The target is a flavodoxin domain-containing protein from Auritidibacter.

Target sequence: MATIVTCDSRHHSTREIADYIVEVLRTTNGSAAVFAELDEVGNNIDNIDALVVLAPIYQGKFSEVASRVILANQAELARKSLFVAAVGIAEQLPQDVSDVLTSYRPRELGYFRGKIDPSVLSGAEKRHVDESEYGDFRDWDAIKRWAQTIGNRGAN

Starting minibinder sequence: DMRDIMMLLREMEKIKQRIRRLKRRGGSEGDRREIRMLERELMSLEPLLMMVMRRYMRRQNEGSGEEE

Predicted structure:
């Protein structure tokens, strides 16, 4: 079972989630899960059984770069297992983002809270975020369970 | 990066060893089906190994090129 995990890697915390998912997939079903950059997906899509896409929500929208990769590969993905997860700061996935992501027909749609710290914020964003709102809100147990679920579904 | 290469090579070797054991056991229909599935999986891993190796080679070249 060959699986690519990819992400919009502009945010270090999202990349850390992607790397952890790779590790869980490798231990869950013995699959050869590897990380790939978004621009590596198209050249390798025919050689995998599953694609896992993680990306942040920016200003109320799922990453446009990640969406473009999904859309550019829709024909191939119709014959593969697609799994999508959004990373955000809100407690719940916004419904309008959920509707868009569901339209990509993923086998599982995930949502994880990310990390809010100065390293992931622009200068303008830092001026508008109270320091009491900084923190690491990643639920690594939830991420592990989601990765185990998609690893089992990819095998079927 | 080197860890990803080693992981893929190890996984490919495990698959090859499983195929050899099934071939030695002899040829139930279930065994032949499993062999075909494993061979398909092995073929899928080779392009991924090449992708990871190209990425590794790019990083070695970028380290050299940054000193211009």
């Amino acid at each position: 079972m060959a699986t690519i995990v990819t992400c919009d890697s502009r945010h270090h915390s999202t990349r850390e989630i992607a790397d952890y998912i790779v590790e869980v997939l490798r231990t869950t079903n013995g699959s050869a899960a590897v990380f790939a950059e978004l621009d590596e997906v198209g050249n390798n899509i025919d050689n995998i059984d599953a694609l896992v896409v993680l990306a942040p929500i920016y200003q109320g929208k799922f990453s446009e770069v990640a969406s473009r990769v999904i859309l550019a590969n829709q024909a191939e993905l119709a014959r593969k297992s697609l799994f999508v997860a959004a990373v955000g700061i809100a407690e719940q996935l916004p419904q309008d983002v959920s509707d868009v992501l569901t339209s990509y027909r993923p086998r599982e749609l995930g949502y994880f809270r990310g990390k809010i710290d100065p390293s992931v914020l622009s200068g303008a964003e830092k001026r508008h975020v109270d320091e009491s709102e900084y923190g690491d809100f990643r639920d690594w147990d939830a991420i592990k369970r989601w990765a185990q679920t998609i690893g089992n579904r990819g095998a079927n | 990066d080197m860890r990803d290469i080693m992981m893929l090579l190890r996984e490919m070797e495990k698959i090859k060893q499983r195929i050899r054991r099934l071939k030695r056991r002899g040829g139930s229909e279930g065994d032949r089906r499993e062999i075909r599935m494993l061979e398909r999986e092995l073929m899928s891993l080779e392009p991924l190994l090449m992708m990871v190796m190209r990425r590794y080679m790019r990083r070695q070249n970028e380290g050299s090129g940054e000193e211009e």

All structures and binding effects here are model predictions, and experiments might show something different.

We begin with Leu45Lys, in the binder's second helix, where the leucine rests against the target's Ala32. In our computational screen, this mutation is predicted to weaken binding. The model cannot place the variant with confidence. An alanine offers only a small nonpolar surface, which probably suits leucine better than a charged side chain. The starting design remains the running best.

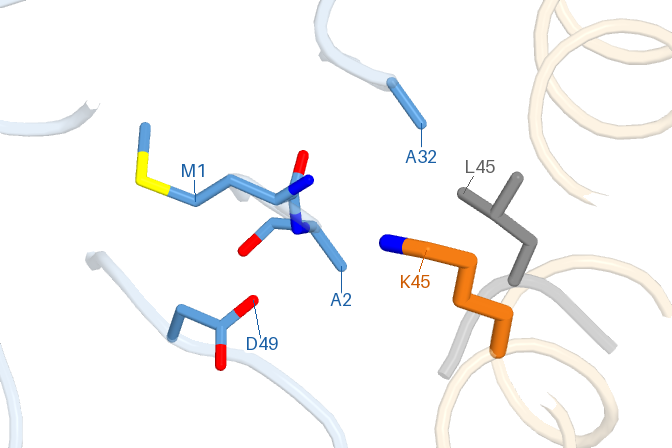
Leu45Lys near the target's Met1, Ala2, Ala32 and Asp49, with the old side chain in gray, the new one in orange and target residues in blue. Throughout, dashed lines are the polar contacts of just the one model drawn; the text counts only contacts that most of the models share.

The next step is Ser44Asn, one position earlier, where the serine only grazes the target's Ala2 and Asn47. Ser44Asn is expected to improve binding. The asparagine settles against the target's Asn47, so its longer polar side chain probably reaches a loop that serine falls just short of. This variant becomes the running best.

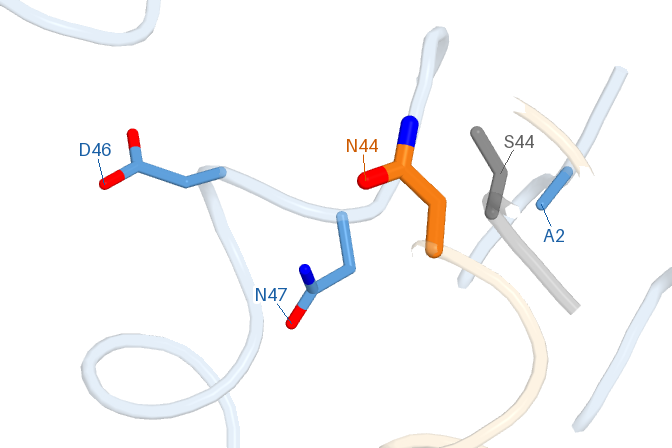
Ser44Asn with the target's Ala2, Asp46 and Asn47.

Now take Asp4Val, Glu11Ile and Glu41Ile together. In the binder's first helix, Asp4 forms a salt bridge with the target's Arg26, and Glu11 brushes its Gly30 and Ala32. In the second helix, Glu41 lightly touches the target's Met1. It seems from the predictions that this trio, when placed in the running best, is strongly unfavorable to binding. No reliable bound structure emerges. Losing the salt bridge is a plausible cause, but the mutations cannot be judged separately, and all are dropped.

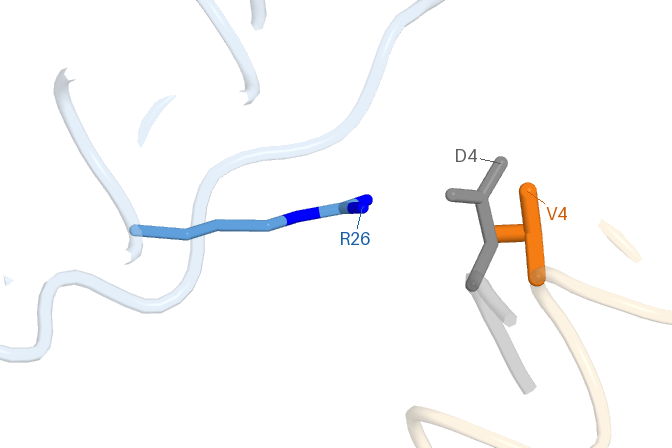
Asp4Val beside the target's Arg26.

Another step combines Glu41Gln, Leu48Tyr and Met51Tyr. The binder's Glu41 has only its light contact with the target's Met1, while Leu48 lies against the target's Ile4, Asn44 and Ile48, and Met51 against its Ala36 and Glu40. In our computational screen, the combination is predicted to weaken binding greatly. The model finds no convincing arrangement for the complex. Two bulky rings may crowd a surface fitted to aliphatic side chains, though neither is tested alone. The running best stands.

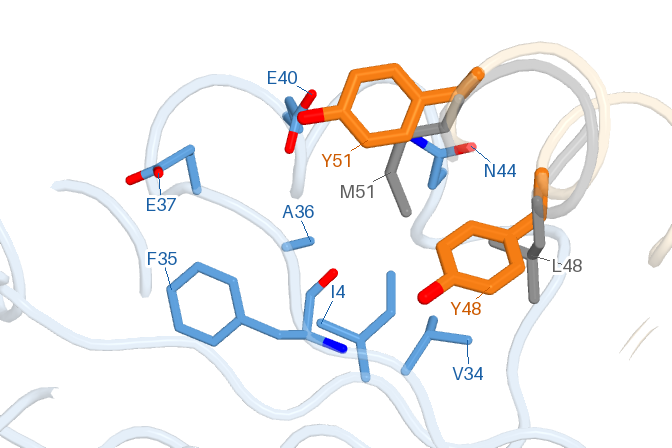
Leu48Tyr and Met51Tyr overlaid on the earlier design's pose, with the target's Ile4, Val34, Ala36, Glu40 and Asn44.

Pro47Gly replaces a proline within the binder's second helix that leans on the target's Asn47. This mutation is expected to weaken binding sharply. The variant's position on the target becomes uncertain, leaving no new contacts to interpret. Glycine has no side chain and allows much more backbone motion, which this particular design may be unable to accommodate. Proline stays in the running best.

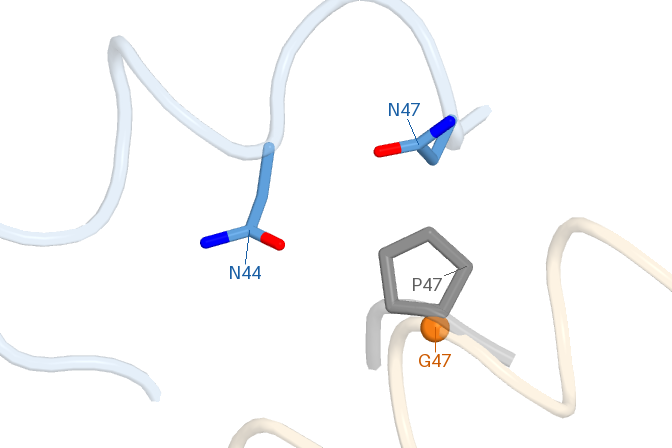
Pro47Gly overlaid on the earlier design's pose, with the target's Asn44 and Asn47.

With Arg40Lys we turn to a second-helix residue of the binder that has no consistent contact with the target. It seems from the model that this mutation is about inconsequential for binding. The lysine finds no steady partner either, and keeping the same charge at such a position presumably changes little. The running best retains arginine.

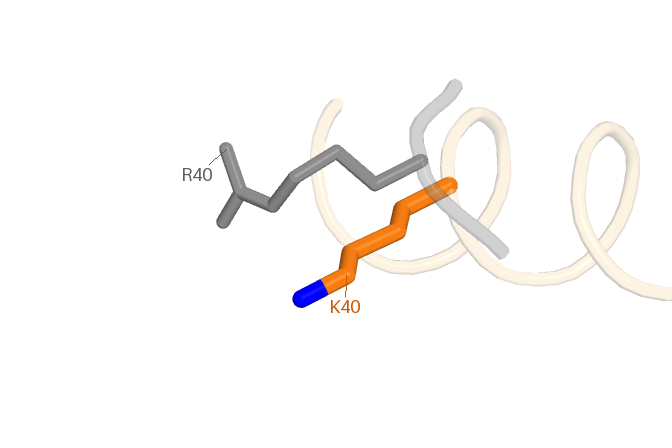
Arg40Lys, with no target residue near enough to be drawn.

Farther along that helix comes Arg55Met. The arginine hydrogen-bonds to the backbone of the target's Phe35 and forms a salt bridge with its Glu40. In our computational screen, Arg55Met is predicted to weaken binding. The resulting complex is too uncertain to read. Methionine can replace neither polar interaction, and in this background nothing appears to make up for them. The mutation is set aside.

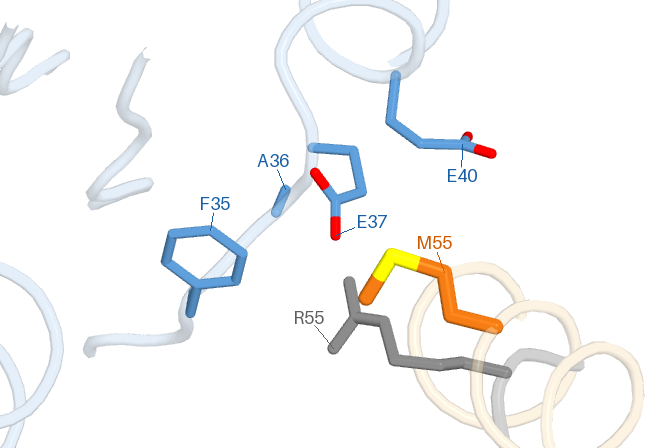
Arg55Met with the target's Phe35, Ala36, Glu37 and Glu40.

We return to the binder's position 45 with Leu45Glu. In the running best, the leucine makes only glancing contact with the target's Ala2 and Ala32. Leu45Glu is expected to weaken binding severely. The model gives no dependable pose. Both charges have now fared poorly here, suggesting that the problem is shielding a charge from water beside nonpolar residues. Leucine is kept.

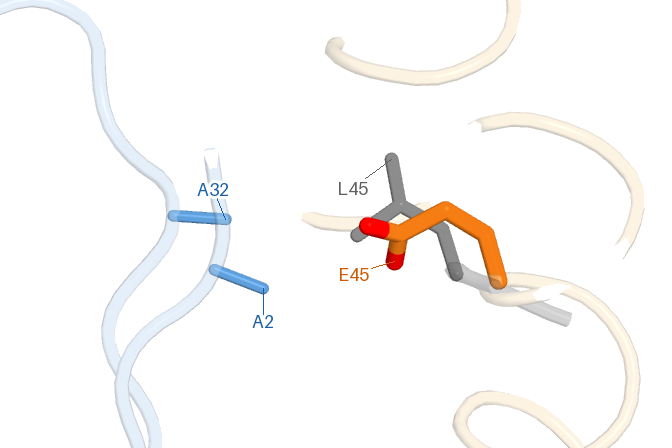
Leu45Glu overlaid on the earlier design's pose, with the target's Ala2 and Ala32.

Leu8Ile exchanges one isomer for another in the binder's first helix, where leucine sits against Val34 on a target strand. It seems that Leu8Ile, when modelled in the running best, is unfavorable to binding. The variant cannot be positioned reliably. Isoleucine is similarly hydrophobic but branches closer to the backbone, so it may meet the valine less well or sit less comfortably in the helix. The running best is unchanged.

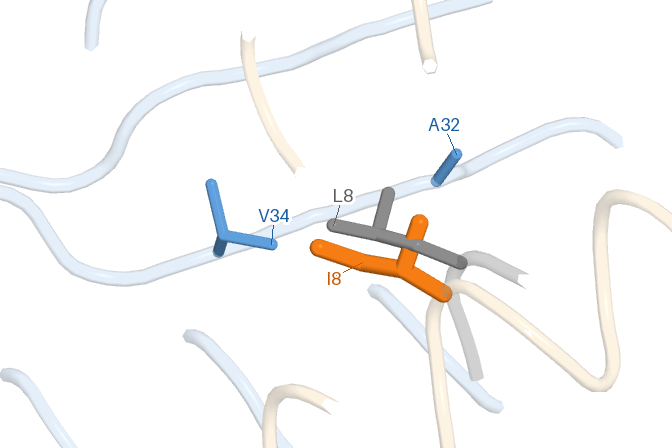
Leu8Ile with the target's Ala32 and Val34.

Arg55Pro again replaces the binder arginine that engages the target's Glu40 and the backbone of its Phe35. In our computational screen, this mutation is predicted to weaken binding. The proline makes no lasting contact, and the binder's Arg59 is no longer close to the like-charged Arg15 of the target. Any relief from that repulsion is probably outweighed by the unreplaced arginine contacts, and proline may also bend the helix. It is not adopted.

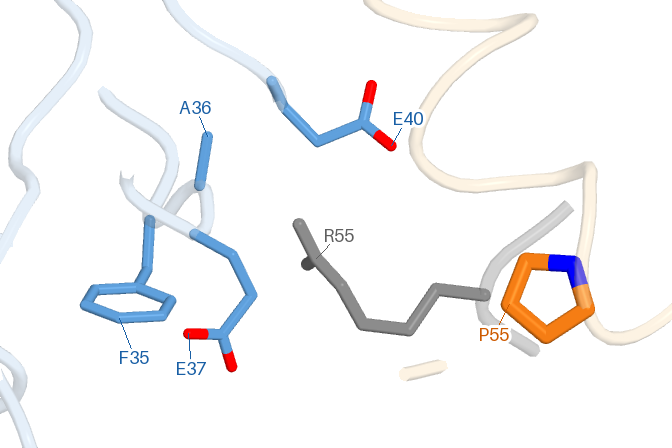
Arg55Pro with the target's Phe35, Ala36, Glu37 and Glu40.

The following step brings together Met7Tyr, Ile35Val and Arg55Met. In the binder's first helix, Met7 lies against the target's Arg26 and Ala32. In the second, Ile35 has no regular target contact, and Arg55 has its polar links to the target's Phe35 and Glu40. This combination is expected to improve binding.

Tyr7 keeps the methionine's contacts, extends to the target's Val34, and hydrogen-bonds to the backbone of its Ser31 and Ala33. Val35 still has no steady partner, while Met55 lies along the target's Ala36, Glu37 and Glu40. The binder's Met51 gains contact with the target's Ile4 and Asn44, and the binder's Arg54 now forms a salt bridge with Glu40.

Since Arg55Met alone is predicted to be harmful, its companions appear to compensate or to change its setting. Tyrosine is an appealing explanation, with a ring for packing and a hydroxyl for hydrogen bonding, but no variant isolates it. All three mutations enter the running best.

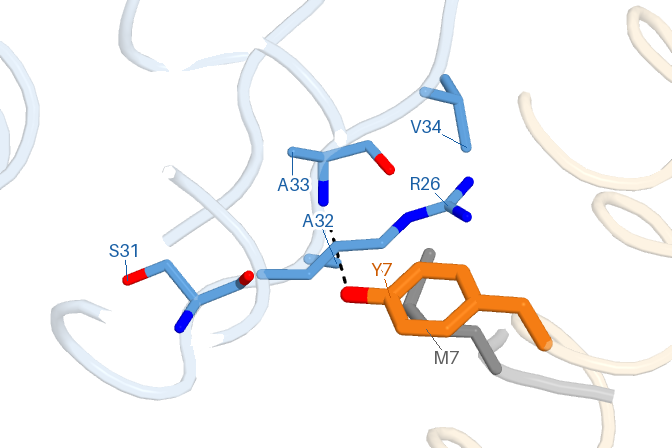
Met7Tyr with the target's Arg26, Ser31, Ala32, Ala33 and Val34.

Arg58Ser alters a binder residue late in the second helix that forms salt bridges with the target's Asp39 and Glu40. It seems from the predictions that Arg58Ser, when placed in the running best, is unfavorable to binding. Serine has no persistent contact with the target, most likely because this acidic patch calls for both length and positive charge. Arginine is retained.

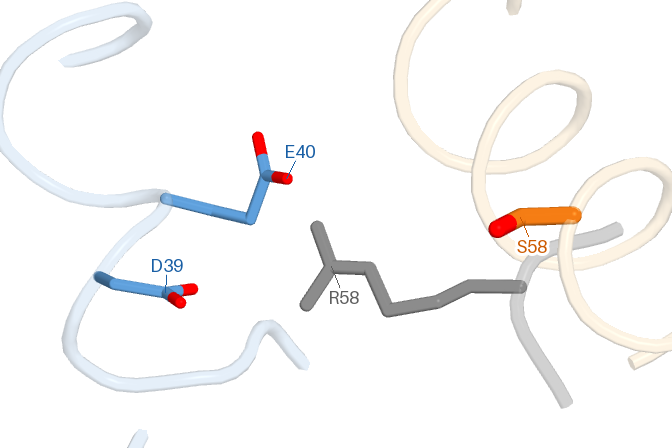
Arg58Ser with the target's Asp39 and Glu40.

Next is Leu45Asp, at the binder leucine that still only skims the target's Ala2 and Ala32. In our computational screen, it is predicted to weaken binding greatly. The aspartate just reaches Ala2, and contacts disappear elsewhere: binder Tyr7 with target Val34, binder Leu48 with target Asn44, and binder Met55 with target Glu37. A charge here seems to disturb the seating of both helices, which shows how a lightly touching position can still be selective. The running best keeps leucine.

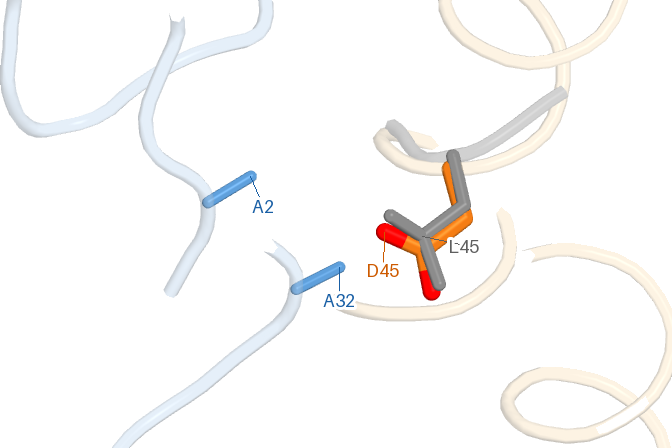
Leu45Asp with the target's Ala2 and Ala32.

Consider now Leu8Trp, Leu48Val and Arg59Thr in one step. The binder's Leu8 contacts the target's Val34, and Leu48 contacts its Asn44, Asn47 and Ile48. The binder's Arg59 forms a salt bridge with the target's Glu37 but also lies near its positively charged Arg15. The set is expected to weaken binding substantially. No trustworthy pose is found. Enlarging one packing residue while shortening another could spoil the fit, and threonine cannot form the salt bridge, but these effects are entangled. None of the mutations is kept.

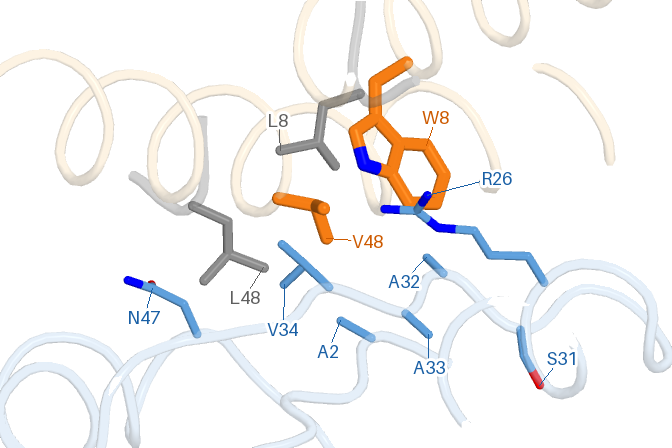
Leu48Val and Leu8Trp with the target's Ala2, Arg26, Ala32, Val34 and Asn47.

Met51Leu changes the binder methionine that spans the target's Ile4, Ala36, Glu40 and Asn44. It seems that Met51Leu, when modelled in the running best, is highly unfavorable to binding. Leucine still meets Glu40 and Asn44 but misses Ile4 and Ala36. Binder Tyr7 also loses target Val34, binder Asn44 loses target Asn47, and binder Leu48 loses target Asn44. Methionine's long, unbranched chain probably reaches nonpolar surface that leucine cannot, so hydrophobicity alone appears insufficient. Methionine stays.

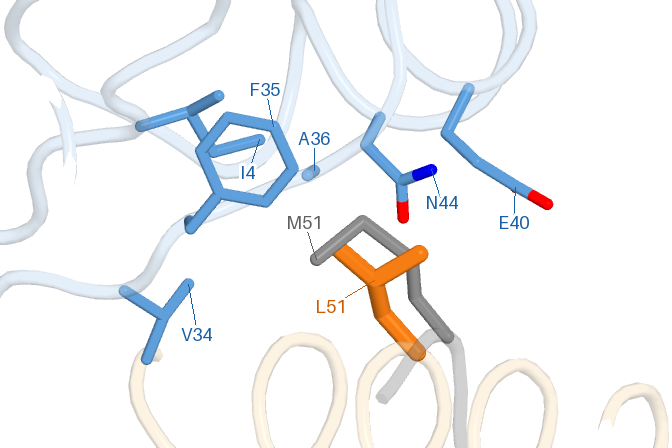
Met51Leu with the target's Ile4, Val34, Ala36, Glu40 and Asn44.

Pro47Gly now comes up again, in a running best that has since acquired Tyr7, Val35 and Met55. The proline still rests on the target's Asn47. In our computational screen, the mutation is predicted to strengthen binding.

Glycine only brushes the target's Asn44 and Asn47, but its neighbors shift. The binder's Glu41 gains a hydrogen bond to the backbone of the target's Ala2, though it also approaches the like-charged Asp49, and the binder's Leu45 settles onto Ala2. Meanwhile binder Leu48 loses target Asn44 and Asn47, and binder Met51 loses target Glu40. Removing proline may let the helix sit closer to the start of the target chain, but the contacts do not explain why the outcome reverses. The effect evidently depends on the surrounding sequence, and this variant becomes the running best.

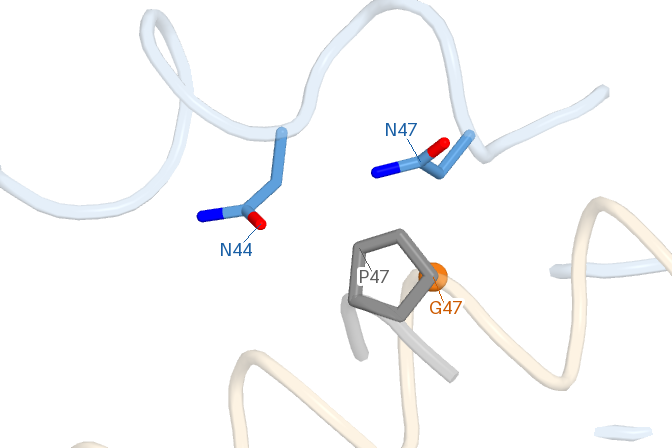
Pro47Gly with the target's Asn44 and Asn47.

We then combine Asn44Leu, Leu48Met and Met55Glu, all in the binder's second helix. The asparagine lies against the target's Asn47 and hydrogen-bonds to its Asp49, the leucine contacts the target's Ile4 and Ile48, and the methionine touches its Glu40. Together, the mutations are expected to weaken binding greatly. The model cannot settle on a bound arrangement. Leu44 cannot supply the side-chain hydrogen bond, and Glu55 would put negative charge beside the target's Glu40, so either could contribute, as could the altered packing at position 48. The running best carries on unchanged.

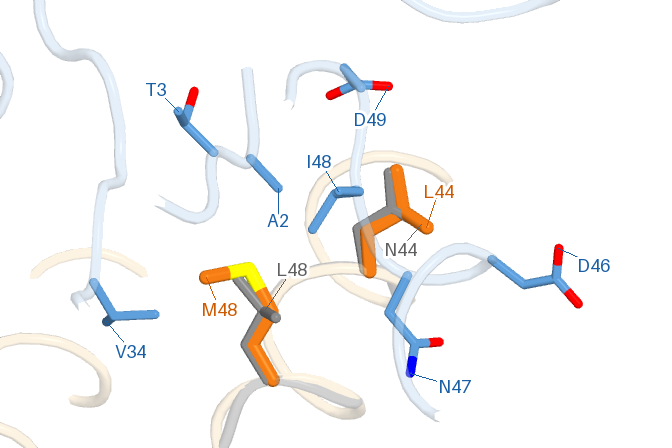
Leu48Met and Asn44Leu overlaid on the earlier design's pose, with the target's Ala2, Thr3, Asp46, Asn47, Ile48 and Asp49.

Met51Thr replaces the binder methionine that now lies against the target's Ile4, Ala36 and Asn44. It seems from the model that Met51Thr, when placed in the running best, is strongly unfavorable to binding. Threonine touches and hydrogen-bonds to the target's Asn44 but reaches neither Ile4 nor Ala36. The binder's Glu41 loses its hold on the target's Met1 and Ala2, and also moves away from Asp49. There are gains too: binder Leu48 meets target Ala2, binder Met55 meets target Ala36, and binder Arg58 forms a salt bridge with target Asp39. As with leucine, the missing nonpolar reach probably matters most, and the mutation is dropped.

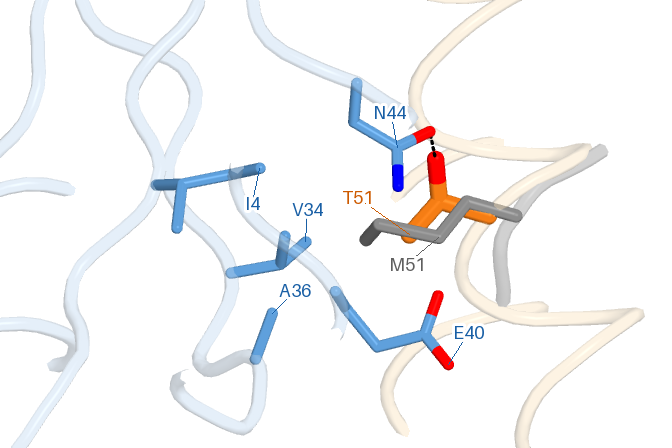
Met51Thr with the target's Ile4, Val34, Ala36, Glu40 and Asn44.

The best design overall therefore carries Met7Tyr, Ile35Val, Ser44Asn, Pro47Gly and Arg55Met. It is predicted to bind far better than the starting design, and the model is confident of its interface.

Final sequence: DMRDIMYLLREMEKIKQRIRRLKRRGGSEGDRREVRMLERELMNLEGLLMMVMRMYMRRQNEGSGEEE

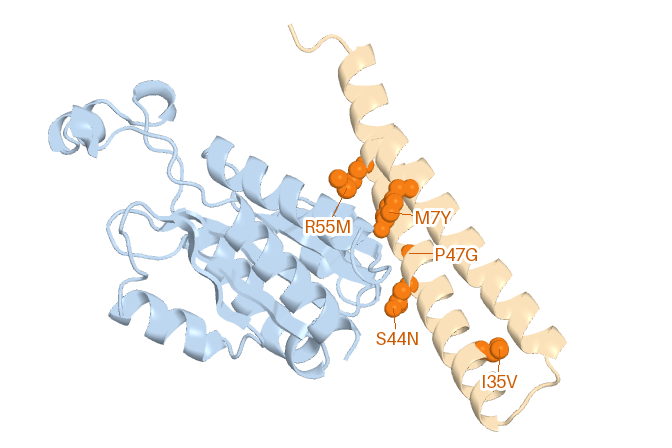
The whole final complex, with the target in pale blue, the binder in pale orange and side chains that differ from the start as orange spheres.

For this target, the predictions favor a closely fitted nonpolar center. The binder's Leu8 covers the target's Val34, Leu45 covers Ala2 and Ala32, Leu48 meets Ile4 and Ile48, and the long, unbranched Met51 reaches Ile4, Ala36 and Asn44. Beside them, the binder's Tyr7 lies across the target's Arg26, Ala32 and Val34 and hydrogen-bonds to the backbone of Ala33. The evidence for Tyr7 and Leu48 comes from their contacts and from combined mutations only.

Around that center, the predictions favor complementary polar side chains. Asparagine at binder position 44 suits the target's Asn47 and Asp49, and the binder's Glu41 hydrogen-bonds to the backbone of the target's Met1 and Ala2. The binder's Asp4 pairs with the target's Arg26, while Arg54 and Arg58 pair with its Glu40, with Arg58 supported by a mutation tested alone.

The predictions argue against either charge at binder position 45, shorter branched residues at 51, isoleucine at 8, proline at 55 and serine at 58. Gly47 and Met55 are favored only in context, since each is predicted to weaken binding when introduced alone into an earlier design.